# Mutations in a minibinder directed at a bacterial flavin reductase-like protein

The binder covered a surface of strands, loops and helices on its target, a bacterial flavin reductase-like domain-containing protein. This surface combined a hydrophobic patch, a loop rich in serine and threonine, and several basic side chains.

Target sequence: MAELPRYASDPKELRRTFSYFPSGVVALLAEVDGETHGMVASAFTVGVSFEPPLVSCAIQLTSTTWPVLRTAETIGVSVLAEDQGALARQISGRDKLARFADVPVRHTGATARFIAGAPVWFECRVSGEHPAGDHSIALLEVVALGADPGLKPLVFHGSAFRGLQLAEAEIGDA

Starting 64-residue minibinder: QKKKDYRDNDMYMQFLFRELEELEATGGKGNPRRLSVLKQIEDAYDARDFAEVNRLANELDEIR

Here is the predicted structure of the unmutated complex.
């Protein structure tokens, strides 16, 4: 059997290797004090628990948006569509005032905010947070959810945005 | 000083590191100052000097 190289405190190799794990891209949005706040993440997992229904997100301890988002009664999670890569870049930007310019933000009557055109929405309440090195794992309880299975997700792989193709589809195109 | 909040997640930095990789592969093709600043950002980030990362990101935004 081939031996694996031991990790030798090389953060560049770590980042490169981590990037080969494909992930979705989510936007976490909420209204706080009359303003929309939000951030994007790829370290997001569904099915952390089914009873209660939990998802999770790893958040840098240095985040200046999460301390605001976590004060909202509910937070909207939008799993982004394959055509929403530019929007993900915009929301990830350093200029917080420019994040939501021309972004189709929606609401359902609570503080959670959502992105129109996203394949999946979760309305969540913070259930807990747990230290994990230089991140915190936020546990989010799902209190409402919806999906449009006709929409294809945005994938993050190789530090680049990609789309998906159905691997075993026997259907006609379009 | 108008320093606004910097990145709230790893994705901003991953976009910068992707750009650095692309510029390194082309030898800084037409943009050697941008390559130099991106290398400095990576070094500061790996040293966990996040104030320096933000300062360099401001410098990067000024390169056109």
């Amino acid at each position: 059997m081939a031996e694996l190289p031991r990790y030798a405190s090389d953060p560049k190799e770590l980042r490169r290797t981590f990037s080969y794990f494909p992930s979705g891209v989510v936007a976490l949005l909420a209204e706080v004090d009359g303003e929309t706040h939000g951030m994007v993440a790829s370290a997001f997992t569904v099915g952390v628990s089914f009873e209660p229904p939990l998802v999770s997100c790893a958040i840098q301890l240095t985040s200046t948006t999460w301390p605001v988002l976590r004060t909202a009664e509910t937070i909207g999670v939008s799993v982004l569509a394959e055509d929403q890569g530019a929007l993900a870049r915009q929301i990830s930007g350093r200029d917080k005032l420019a994040r939501f310019a021309d972004v189709p933000v929606r609401h359902t009557g609570a503080t959670a905010r959502f992105i129109a055109g996203a394949p999946v929405w979760f309305e969540c309440r913070v259930s807990g947070e747990h230290p994990a090195g230089d991140h915190s794992i936020a546990l989010l309880e799902v209190v409402a959810l919806g999906a449009d299975p006709g929409l294809k997700p945005l994938v993050f792989h190789g530090s680049a945005f990609r789309g998906l193709q159905l691997a075993e589809a026997e259907i006609g195109d379009a | 000083q108008k320093k606004k909040d910097y990145r709230d997640n790893d994705m901003y930095m991953q976009f910068l590191f992707r750009e650095l990789e692309e510029l390194e592969a082309t030898g800084g093709k037409g943009n050697p100052r941008r390559l130099s600043v991106l290398k400095q950002i990576e070094d500061a980030y790996d040293a966990r000097d996040f104030a320096e990362v933000n300062r360099l990101a401001n410098e990067l935004d000024e390169i056109r």

All structures and binding changes were computed by a predictive model, not measured experimentally. Each trial added mutations to the best design so far, called the reference, and was compared with it. Residues belong to the binder unless identified as the target's.

Trial 1. Q14H+A57R was predicted to impair binding. Q14, in the first helix, had rested against target F156, and A57, in the third, against target R94. The variant could not be placed reliably, so its contacts were unknown, although repulsion between the two arginines was plausible. The starting design remained the reference.

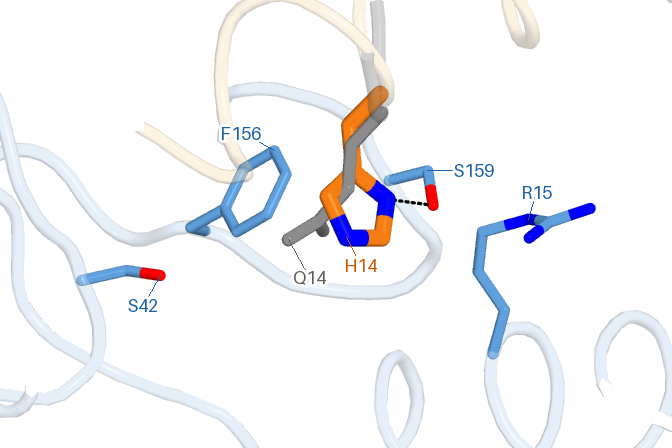
Q14H near target R15, S42, F156 and S159, with the old side chain in gray, the new one in orange and target residues in blue. Only one of the repeated predictions is pictured each time, with dashes for its possible hydrogen bonds; the text goes by what most predictions agree on, which may be fewer bonds.

Trial 2. R7Q+F15L was predicted to be beneficial and became the reference. In the N-terminal loop, R7 had only grazed target Q60, whereas the Q7 backbone hydrogen-bonded to target T62. In the first helix, L15 kept the phenylalanine's contacts with target R89, F156 and F161. Either less positive charge near a basic surface or a smaller hydrophobic side chain may have helped.

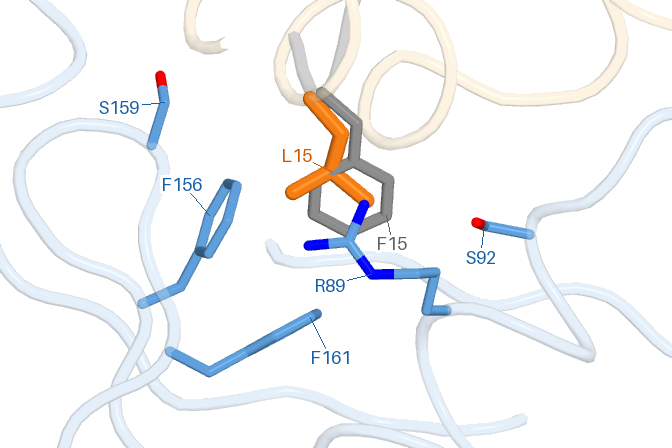
F15L with target R89, F156 and F161.

Trial 3. N9I+F50T was predicted to be deleterious and was discarded. Loop residue 9 still touched target S92 but lost its backbone hydrogen bond to target Q60. In the third helix, the shorter T50 did not maintain the ring's contact with target T62. Either loss could have been responsible.

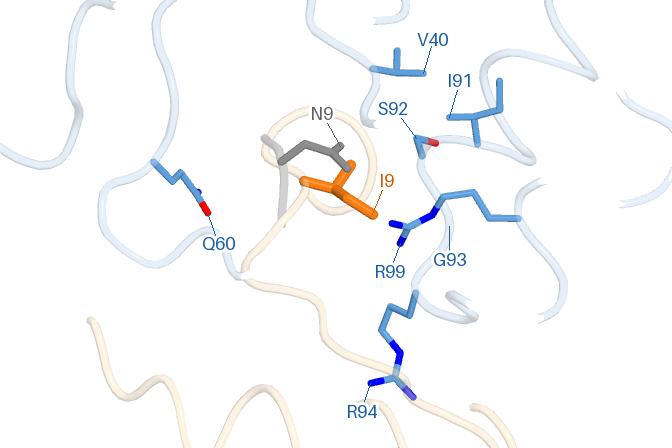
N9I with target V40, Q60 and S92.

Trial 4. With L15F+F17H, the modelled interface deteriorated, and the reference stood. F15 met the same target residues as L15. Nearby, F17 had lain against target R15, while H17 only brushed target R16, suggesting that useful packing between ring and arginine had been lost. The reversion at position 15 may also have contributed.

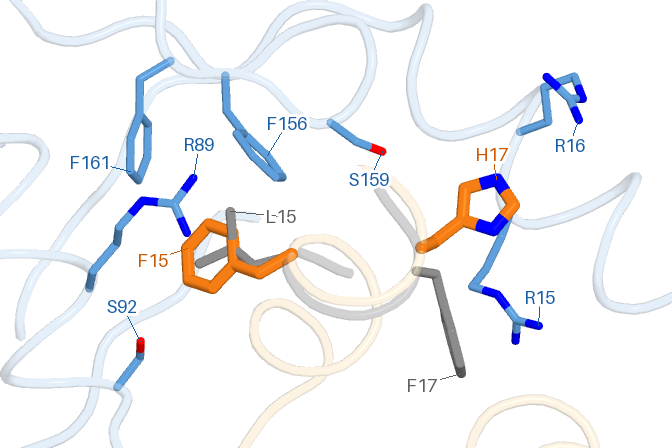
L15F+F17H with target R15, R16, R89, F156 and F161.

Trial 5. R18K+A57L was predicted to be neutral and was not adopted. In the first helix, R18 had hydrogen-bonded to the target G158 backbone while lying near the like-charged target R162; K18 instead touched target S159. L57 stayed against target R94 but lost the backbone hydrogen bond to it. Reduced repulsion may have offset the lost bonds.

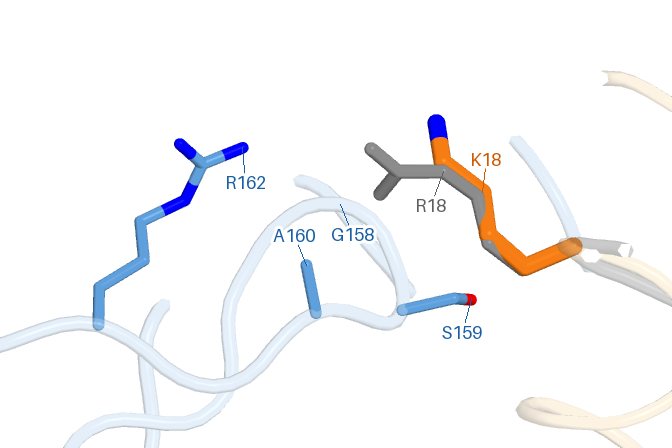
R18K with target G158, S159 and R162.

Trial 6. Y6F+M11I was predicted to improve binding and was carried forward. F6 settled against target R94, which Y6 had scarcely reached. In the hydrophobic patch, I11 kept target V40, S92, F156 and F161 as partners and exchanged target V25 for target A41 and S42. The branched, less flexible side chain may have fitted better, though its effect was not isolated.

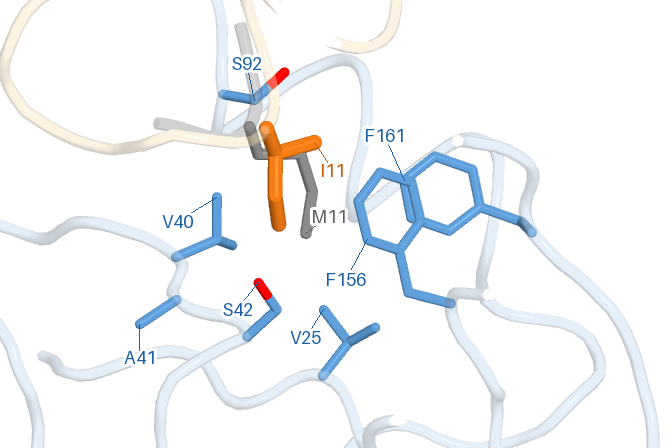
M11I with target V25, V40, A41, S42, F156 and F161.

Trial 7. The K4L+F6Y variant was predicted to bind worse and was dropped. L4 kept the loop's contacts with target R94 and D95 and removed a like-charge pairing with that arginine. Y6, however, had no stable partner, which suggested that the added hydroxyl disturbed the ring's position against target R94.

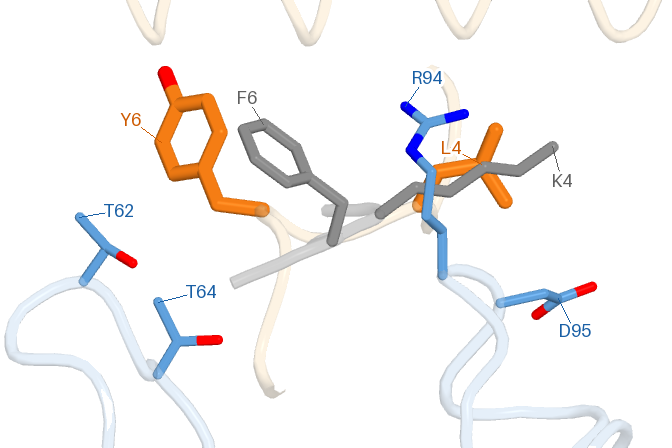
K4L+F6Y with target T62, T64, R94 and D95.

Trial 8. K4L+Q7D was predicted to be damaging, leaving the reference unchanged. L4 touched target R94 but no longer target D95. Q7 had hydrogen-bonded to target T62, whereas the shorter, charged D7 only skimmed target Q60 and S63. Neighbouring D5 and F6 also lost contacts, consistent with a less well-seated loop.

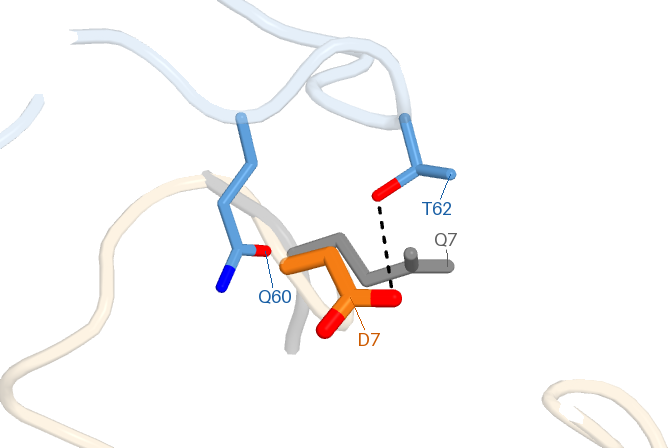
Q7D with target Q60 and T62.

Trial 9. R18K+A57L, now added to a design containing F6 and I11, was predicted to be advantageous and became the reference. K18 again touched target S159 and avoided target R162. This time L57 retained the backbone hydrogen bond to target R94, while K2 and Q7 gained hydrogen bonds to target K96 and Q60, respectively. The contrast with trial 5 suggested that the pair's value depended on the surrounding sequence.

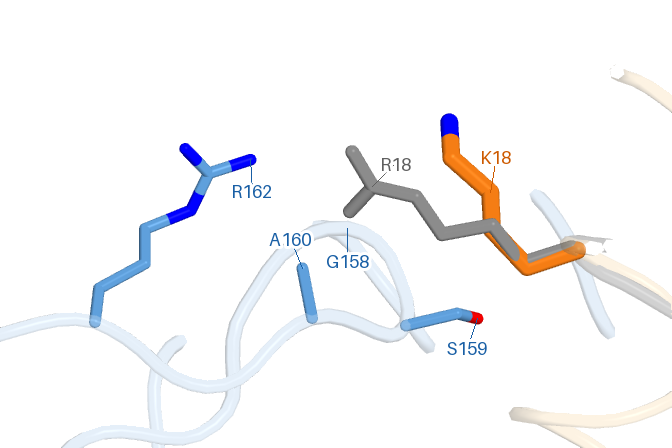
R18K with target G158, S159, A160 and R162.

Trial 10. D10E+N58Y was predicted to be strongly deleterious and was rejected. Loop residue D10 had hydrogen-bonded to target Q60 and H135; glutamate, one carbon longer, kept only the latter bond. In the third helix, Y58 lost the asparagine's hydrogen bond to target R94. Both sites appeared to suit short polar side chains.

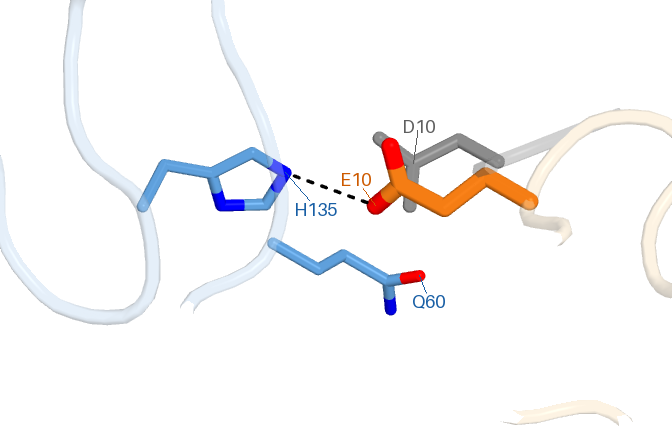
D10E with target Q60 and H135.

Trial 11. K3M+E21H was predicted to be tolerated without benefit and was not kept. M3 added a contact with target L97 and preserved the backbone-to-backbone hydrogen bond with target K96, a bond that involves no side chain. E21 had been marginal to the interface, near target R16, and H21 made no lasting contact.

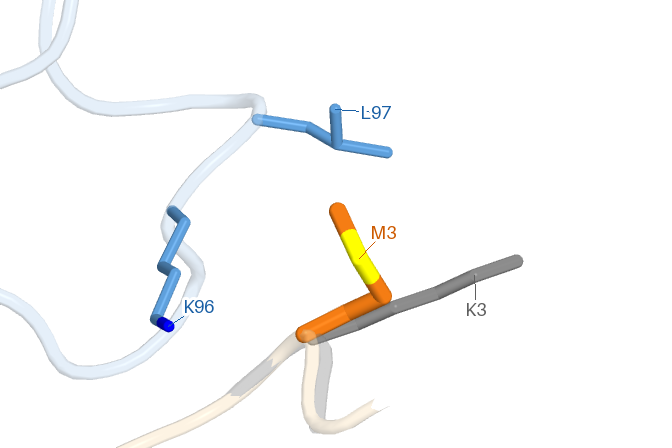
K3M with target K96 and L97.

Trial 12. K4F+I11M was predicted to impair binding severely and was discarded. F4 kept the lysine's partners, target R94 and D95. M11 regained target V25 but lost target S42 and S92, and the Q7 side chain lost its hydrogen bonds. This agreed with a preference for isoleucine at position 11, although the bulky F4 could have shared responsibility.

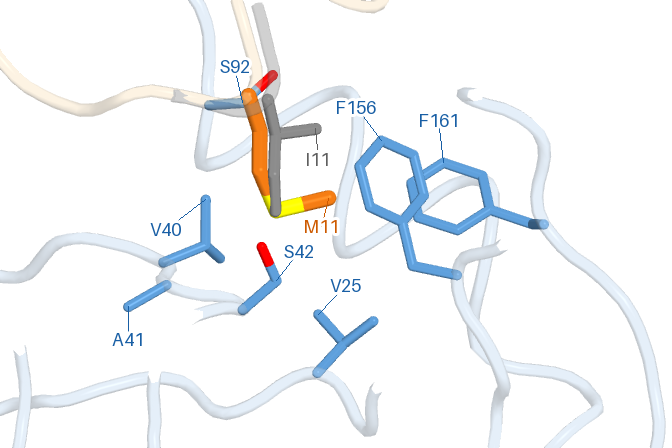
I11M with target V25, V40, S42, S92, F156 and F161.

Trial 13. With D5E+Q14Y, the modelled interface deteriorated, and the reference was retained. E5 formed a salt bridge with target K96 but lost hydrogen bonds to target R99 and the target T64 backbone. Y14 reached target R15 and S19 but gave up a hydrogen bond to target S159. K2 and K3 also lost their bonds to target K96, so the new contacts apparently did not compensate for a loosened loop.

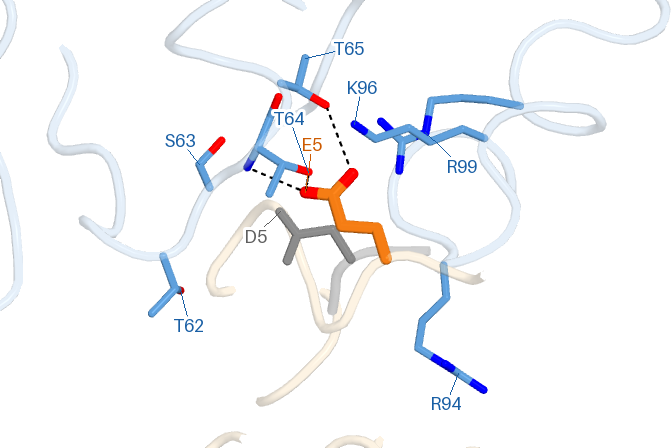
D5E with target T64, R94, K96 and R99.

Trial 14. K4L+Q7D, repeated on the current reference, was predicted to be highly damaging and was rejected. L4 again lost target D95. D7 abandoned target Q60 and T62 for a hydrogen bond to target T65 and a salt bridge with target R99. Both were partners of D8 in the reference, so the adjacent carboxylates may have competed. Backbone bonds from K2, K3 and D5 also disappeared.

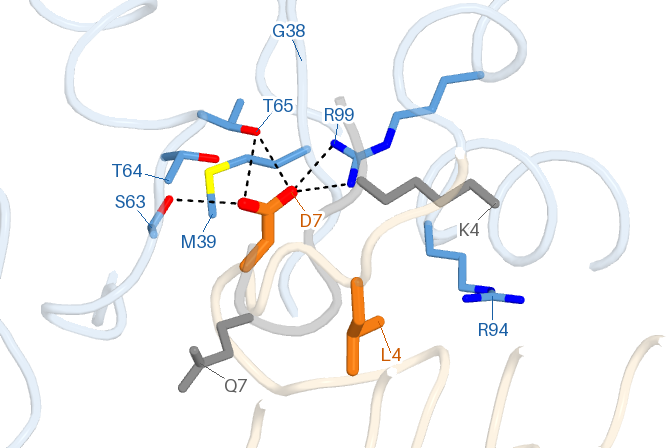
K4L+Q7D with target T64, T65, R94 and R99.

Trial 15. The D10Y+L15Y variant was predicted to bind far worse and was dropped. Y10 lay against target F156 and gave up the aspartate's hydrogen bonds to target Q60 and H135. Y15 kept the leucine's contacts and added a hydrogen bond to target R89. As in trial 10, disruption at position 10 was a likely contributor.

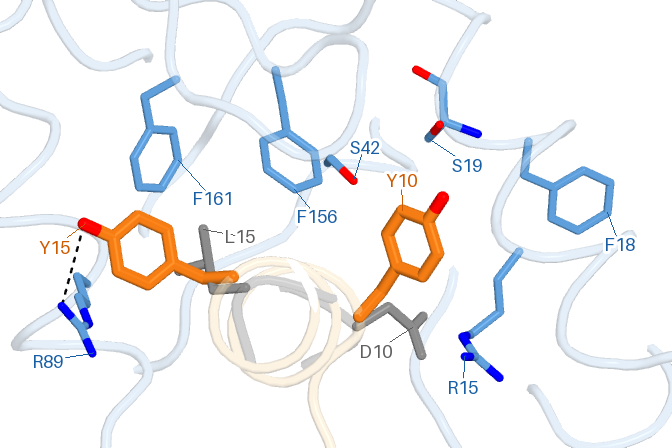
D10Y+L15Y with target R89, F156 and F161.

Trial 16. With F6W+I11S, the modelled interface deteriorated sharply, and the reference stood. The larger W6 made only glancing contact with target Q60 and R94. Of the isoleucine's partners, the small, polar S11 kept only target F156, probably leaving the hydrophobic patch poorly filled.

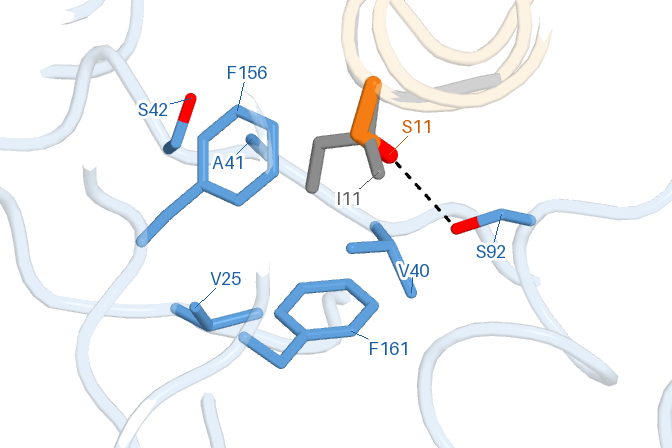
I11S with target V40, A41, S42, S92, F156 and F161.

The best design combined the mutations of trials 2, 6 and 9, Y6F+R7Q+M11I+F15L+R18K+A57L. It was predicted to bind far better than the starting design, with a confidently modelled interface.

Final sequence: QKKKDFQDNDIYMQLLFKELEELEATGGKGNPRRLSVLKQIEDAYDARDFAEVNRLLNELDEIR

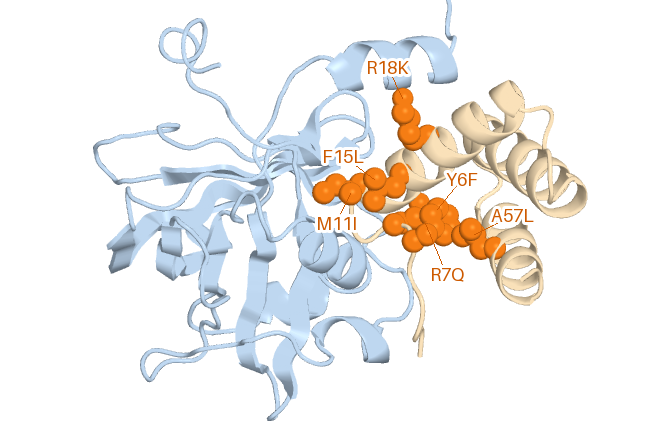
The final complex, with the target in pale blue, the binder in pale orange and side chains that differ from the start as orange spheres.

Because mutations came in pairs, preferences at single positions remained inferences. At the hydrophobic patch around target V40, F156 and F161, the predictions favored branched aliphatic side chains, I11 and L15. Around target R94 they favored nonpolar F6 and L57 alongside polar N58, and near target R162 they favored lysine at position 18, although K18 and L57 helped only once F6 and I11 were present. In the N-terminal loop, they favored polar side chains of suitable length: D5 for target T64, Q7 for target Q60 and T62, N9 for target S92, and D10 for target Q60 and H135. Acidic D8, E42, D46 and D61 paired with basic target residues but were never varied. The predictions disfavored variants that lengthened D5 or D10, placed an acid at position 7, put a small polar residue at position 11, or replaced K4, F6, Q14 or F17. New salt bridges did not rescue variants that lost the loop's existing hydrogen bonds.